# A nanobody against a Rhodobacterales lysozyme inhibitor domain

The nanobody covers a surface made mostly of loops, along with a few strand residues, on a C-type lysozyme inhibitor domain-containing protein from Rhodobacterales. All structures and changes in binding described here are computer predictions, not laboratory measurements.

Target sequence: MQKTLTLTLTLATLISTATVAVADRAMVSDHGVVYSETAFDSGSRLVRANETITLTDRCTAKIDGKGNGSWRWNAGGTEVTVGTYAVRFDDVPLISMMACAS

Starting nanobody: QVQLQESGGGLVQAGGSLRLSCAASERTFSISEMGWFRQGPGKEREFAAAIYVRSGITYYADSVKGRFTISRDNDKNTVYLQMNSLKPDDTAVYYCAAQLIYYDTVTGRLKPSLYWGQGTQVTVSS

Structure prediction before any mutation:
């Protein structure tokens, strides 16, 4: 069944609750693990079967089941850190804003 | 390659104001953001303010919000940082930065990259 999202988008109430997904694309870790990235207004979500990472426009990160931490990017890629756990990517997220650059 | 030139730094008394300028050497569609970072004595470089080139939306570090204003000249690749109510803790080298978006031919994706100016010293005396 298709969602009723398109029908409710003609109503003003959906605009106030909708999260805009910019694009799905792959982000590949430095160990070759592939995450699907979806952007929203204040962040990016990186998803694979066993892990969901949420990155925010305040340079904070959450890894489901591991807790909260931070993220930063530069020309060499992106690092997400939660406690002692880290994930590095050769690419940068869709929300790569200047404030989170290193 | 983009080159950035800062100007307007100097010595000012606490409570005073300065305006910094940063000119980019190229008109290019690839500049997505321009902004300012600063590095105080013995500190790591930190973000201060940025502006999205296309939308004009601005955002600030909490430490400068309400006191600093970033703006852009629509006819030039030039940004300004108006710094009001300056405090001794604002003493730093201020770096202009430009975020460029490049097509990465290896991955087939658009990638951001950050370019830096040489910095301008701001000193706020008590």
């Amino acid at each position: 069944m298709q969602k009723t999202l398109t029908l409710t988008l003609t109503l003003a109430t959906l605009i106030s609750t909708a999260t805009v997904a910019v694009a799905d694309r792959a982000m590949v870790s430095d160990h070759g693990v592939v995450y699907s990235e979806t952007a929203f207004d204040s962040g990016s979500r990186l998803v694979r079967a066993n892990e969901t990472i949420t990155l925010t426009d305040r340079c904070t990160a959450k890894i489901d089941g591991k807790g909260n931490g931070s993220w930063r990017w530069n020309a060499g890629g992106t690092e997400v850190t939660v406690g002692t756990y880290a994930v590095r990517f050769d690419d940068v997220p869709l929300i790569s804003m200047m404030a989170c650059a290193s | 390659q983009v080159q950035l030139q800062e100007s307007g730094g100097g010595l000012v008394q606490a409570g005073g104001s300065l305006r910094l300028s940063c000119a980019a050497s190229e008109r290019t569609f690839s500049i997505s953001e321009m902004g300012w970072f600063r590095q105080g004595p013995g500190k790591e470089r930190e973000f201060a303010a940025a502006i999205y080139v296309r939308s004009g939306i601005t955002y600030y570090a909490d430490s400068v919000k309400g006191r600093f204003t970033i703006s852009r000249d629509n006819d030039k690749n030039t940004v300004y940082l108006q710094m009001n109510s300056l405090k001794p803790d604002d003493t730093a080298v201020y770096y202009c930065a430009a975020q460029l978006i490049y097509y990465d031919t290896v991955t087939g994706r658009l990638k951001p990259s950050l370019y830096w100016g040489q910095g301008t010293q701001v000193t706020v005396s008590s």

Residues are numbered sequentially along each chain, not by an antibody scheme. Each variant is made from and compared with the baseline, the best design so far.

## Around the target's M98

What happens when the starting nanobody takes G35L, Y59F and L114R?

Result: It is predicted to bind far worse. In the baseline, L114 in CDR3 rests against target M98, G35 in CDR1 grazes it, and Y59 in CDR2 hydrogen-bonds to the target backbone. The variant has no reliable pose, but added bulk or charge may suit this methionine poorly.

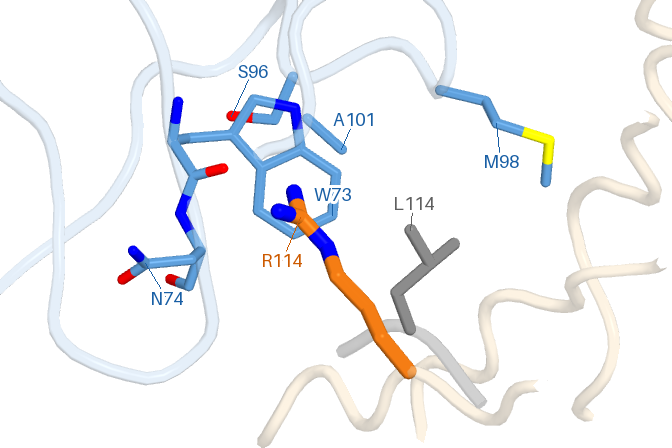
L114R overlaid on the baseline pose, with the old side chain gray, the new one orange, and target residues including W73 and M98 blue. These views use one predicted model apiece and draw its polar contacts as dashes; the text goes by what most predictions agree on, which may be fewer bonds.

How does G35M fare together with L114V?

Result: A much weaker binder is expected. Both positions border target M98 in the baseline, and their new contacts are uncertain. No charge is added this time, so crowding at 35 or lost reach at 114 is a plausible cause.

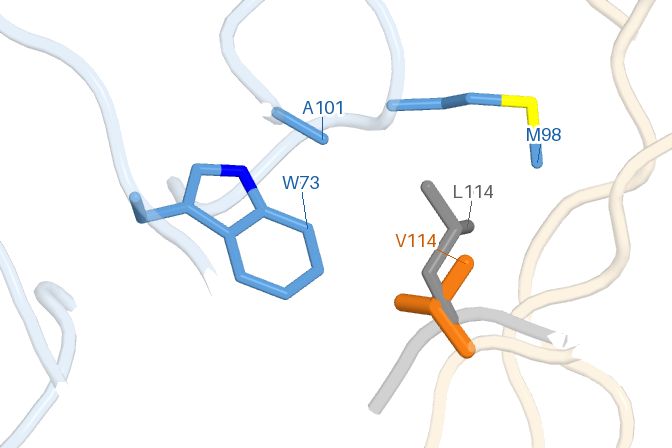
L114V overlaid on the baseline pose, near target W73, M98 and A101.

What follows from E33Y in CDR1 and Q99T in CDR3?

Result: The variant is predicted to bind worse. The binder's E33 and Q99 hydrogen-bond to the backbone of target M98 and S96, respectively. A bulky tyrosine and a short threonine may fail to reproduce those bonds, though neither can be placed reliably.

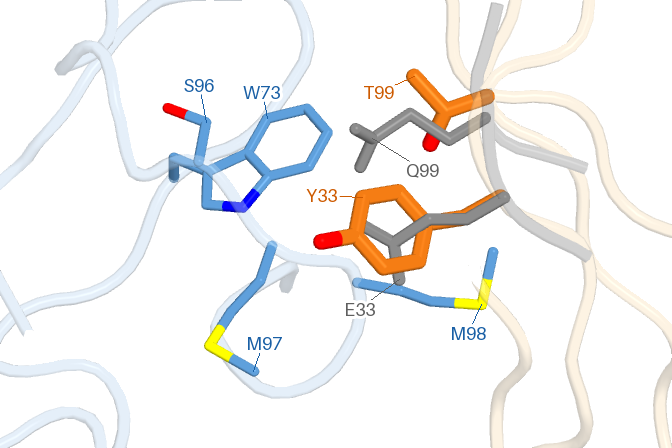
E33Y and Q99T on the baseline pose, with target W73, S96 and M98.

What about M34L in CDR1 with A50E in CDR2?

Result: Predicted binding is far worse, with no dependable pose. The binder's small A50 lies against target M98, while its M34 only brushes that residue. Glutamate may force a charge against a nonpolar side chain.

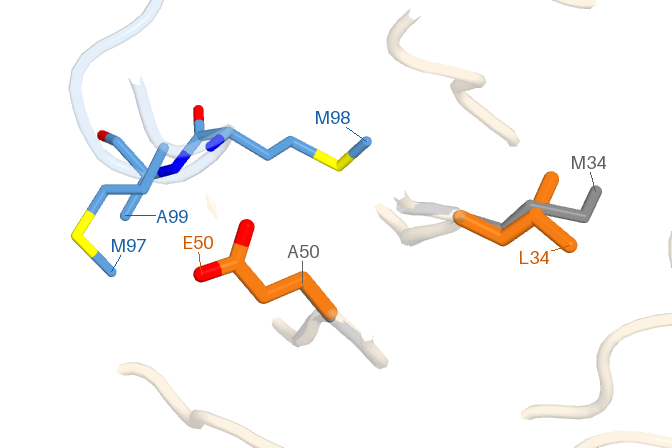
A50E and M34L on the baseline pose, beside target M97, M98 and A99.

How does the nanobody respond to M34A plus A98V in CDR3?

Result: It is expected to be a weaker binder. Both original residues make only glancing contact with target M98, and the new arrangement is uncertain, so the contacts do not explain the loss.

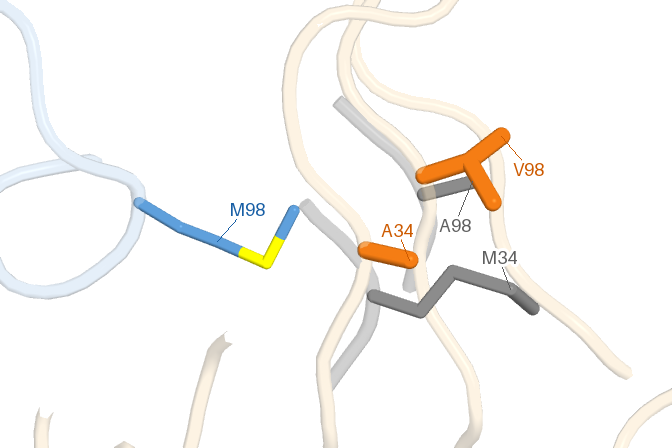
M34A and A98V near target M98.

## CDR2, CDR3 and the target loop around M97

What do Y59F and L114I do together?

Result: The variant is predicted to bind much worse. The binder's Y59 lies against target M97 and A99 and hydrogen-bonds to the backbone of target M98 and A99. Phenylalanine lacks its hydroxyl, while isoleucine reshapes the side chain next to target M98. Either could matter, and no reliable pose settles it.

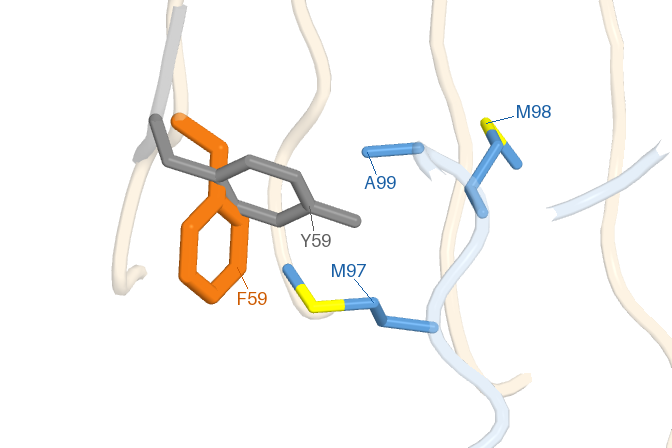
Y59F on the baseline pose, with target M97, M98 and A99.

What if Y59V accompanies the CDR3 mutations A97P and S113K?

Result: A weaker binder is expected, its placement unclear. In the baseline, binder A97 touches target M98 and binder S113 skims target W73. Losing the ring at 59, constraining the backbone with proline or adding a charge could each contribute.

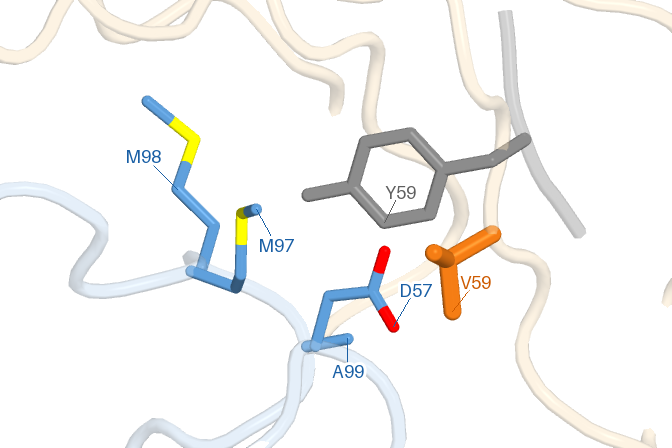
Y59V with target D57, M97, M98 and A99.

Where does G35H lead when paired with Y52F in CDR2?

Result: This variant is predicted to bind far worse and cannot be positioned with confidence. The original residues only graze target M98 and M97, respectively. Another loss with a larger residue at 35 suggests little room there.

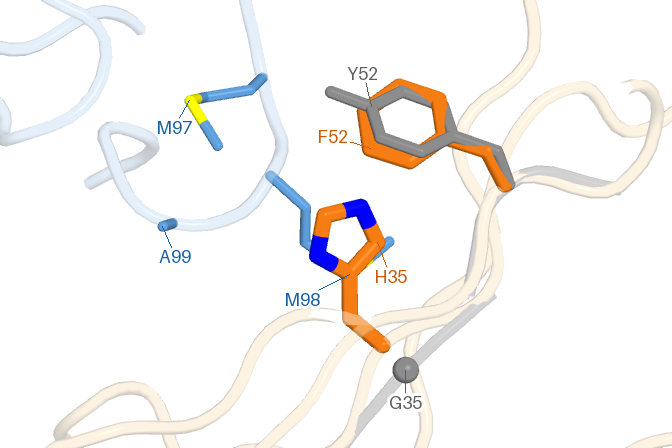
Y52F and G35H on the baseline pose, near target M97, M98 and A99.

What comes of combining Y52K with T105S and P112V in CDR3?

Result: The variant is predicted to bind better and becomes the baseline, keeping all three mutations. K52 lies against target M97, which tyrosine hardly reached. V112 keeps proline's contact with target V92 but not W73, and position 105 has no steady contact before or after.

The pose also shifts. Binder F37 gains target A101, binder Q99 loses target W73, and binder Y59 trades its bonds to the target backbone for one to target D57. Lysine's flexible hydrocarbon stem may suit methionine, but no single mutation can be credited.

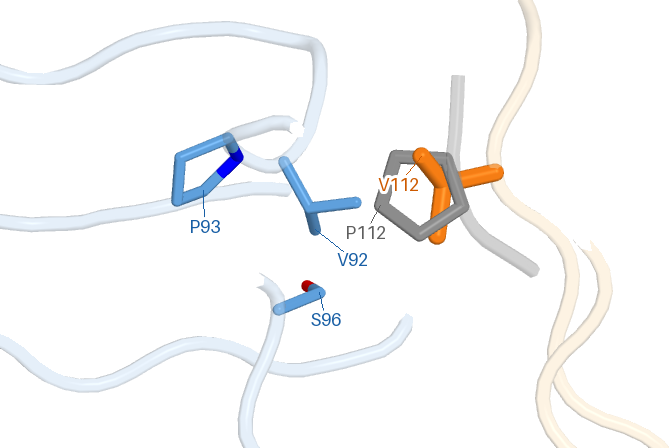
P112V with target V92, P93 and S96, the old binder overlaid on the new pose.

How do G35I and A97G affect this baseline?

Result: A far weaker binder is expected, with no trustworthy pose. Isoleucine may crowd target M98, in line with the other mutations at 35, while A97G removes a methyl group beside that same methionine.

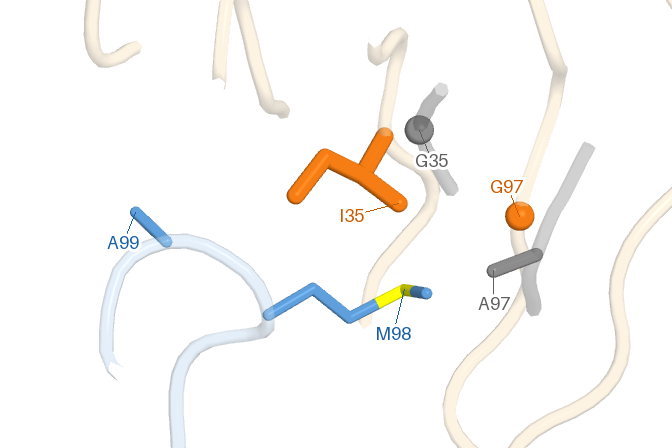
G35I and A97G beside target M98 and A99.

What is the effect of K52M with Y59K?

Result: Predicted binding is much worse. The binder's K52 and Y59 both touch target M97, and Y59 also bonds to target D57. The new contacts are unresolved, but every replacement of Y59 accompanies a loss, suggesting that its ring and hydroxyl are useful together.

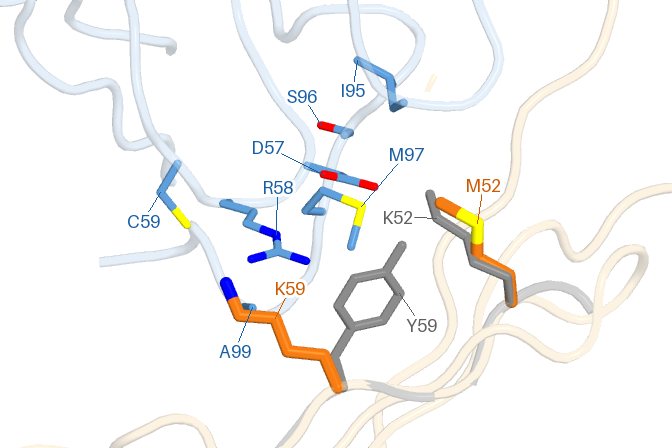
Y59K and K52M on the baseline pose, near target D57, R58 and M97.

And E33Y combined with A98L?

Result: The variant is predicted to bind far worse. Y33 touches target M97 and M98 but lacks glutamate's hydrogen bond to the latter's backbone. Binder residue 98 still only brushes target M98, and binder K52 leaves target M97 to bond with the backbone of target D41. The new contacts may not repay those lost.

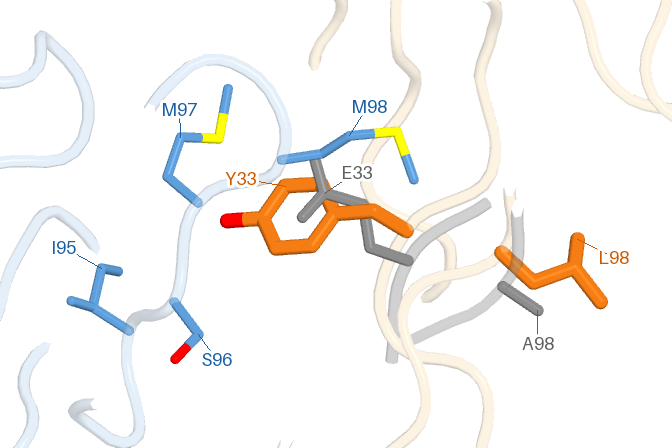
E33Y and A98L with target S96, M97 and M98.

## The target's W73, V92 and L94

How does the baseline fare with K52R and Q99I?

Result: The variant is expected to be a stronger binder, and both mutations carry forward. R52 maintains the contact with target M97. Where binder Q99 rested only on target S96, I99 also reaches target W73 and M98. A nonpolar side chain plausibly suits these neighbors, although arginine may contribute too.

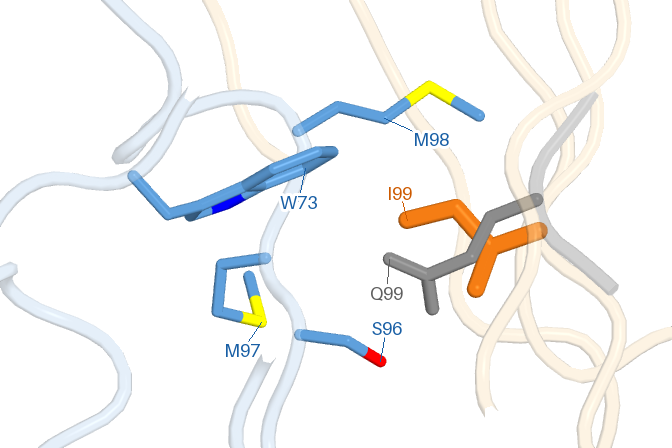
Q99I among target W73, S96, M97 and M98.

What happens with I101V and V112K, both in CDR3?

Result: The nanobody is predicted to bind much worse. Both positions lose contact with target L94. K112 still touches target V92 and adds hydrogen bonds to target S96, but binder R52 loses target M97 amid other rearrangements. Polar bonds seem a poor exchange for nonpolar packing here.

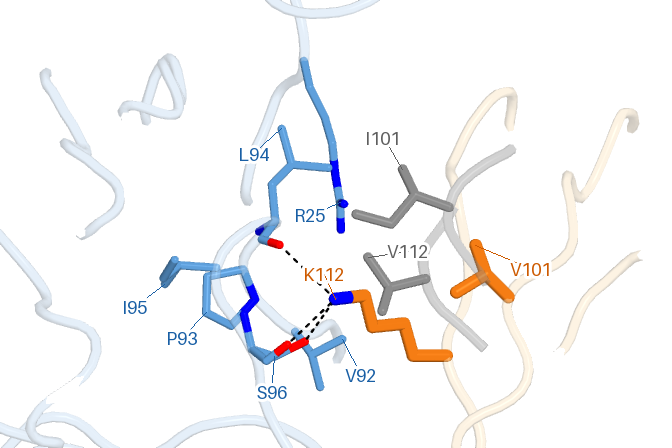
V112K and I101V with target V92, L94 and S96.

What do R54S in CDR2 and I99F bring?

Result: A far stronger binder is expected, and this becomes the baseline. F99 retains target W73, S96 and M98 and adds V92 and M97, suggesting that its broad ring fills this mostly hydrophobic patch more completely. Position 54 has no steady contact either way, though an effect of R54S cannot be excluded.

Elsewhere, binder F37 gains target W73, binder Y59 regains target A99, and binder R52 bonds to the backbone of target S96. The backbone of binder L110 loses a bond to target R25.

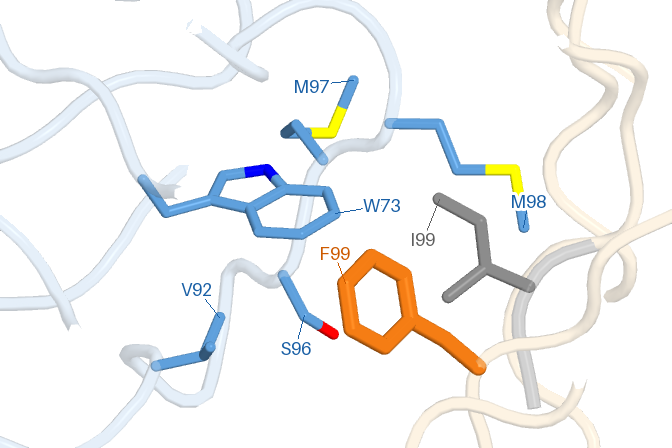
I99F among target W73, V92, S96, M97 and M98.

What is the outcome of E33M, R52N and, in CDR3, L110F?

Result: The variant is predicted to bind far worse, and its pose is uncertain. Methionine cannot replace glutamate's bond to the backbone of target M98, and asparagine may fall short of target S96 and M97. Phenylalanine may fit poorly where leucine meets target D24, R25 and L94.

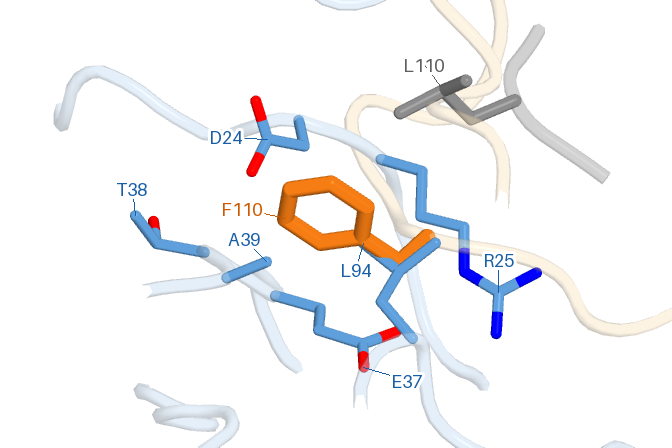
L110F on the baseline pose, near target D24, R25 and L94.

## The whole interface

The best design carries Y52R, R54S, Q99F, T105S and P112V. It is predicted to bind far better than the starting nanobody, with a confidently modelled interface.

Final nanobody: QVQLQESGGGLVQAGGSLRLSCAASERTFSISEMGWFRQGPGKEREFAAAIRVSSGITYYADSVKGRFTISRDNDKNTVYLQMNSLKPDDTAVYYCAAFLIYYDSVTGRLKVSLYWGQGTQVTVSS

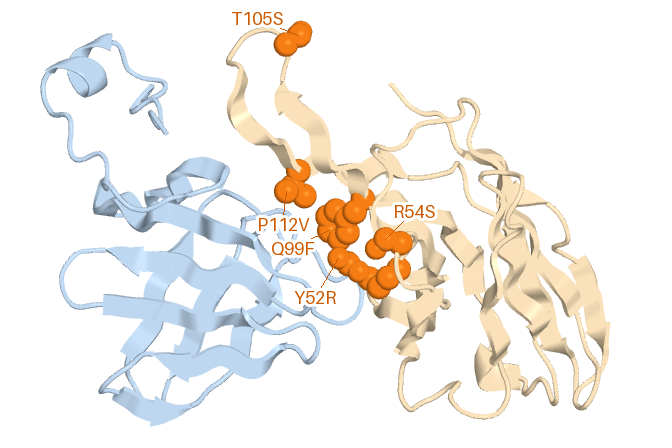
The final complex, with the target pale blue, the binder pale orange and side chains that differ from the start as orange spheres.

The predictions favor a binder that encloses target M98 with small side chains at 50 and 97 and aromatic rings at framework positions 37 and 47. They also favor a large hydrophobic residue at binder position 99, phenylalanine best among those tried, spanning target W73, V92 and M98. The binder's aliphatic I101, L110 and V112 cover target L94, its E33 and R52 hydrogen-bond to the target backbone, and its Y59 lies against target M97 and A99.

Because mutations always come in groups, individual roles remain inferences. On that footing, the predictions argue against enlarging the binder's G35, replacing its E33 or Y59, shortening its I101, or placing a charge at its positions 50, 112 or 114.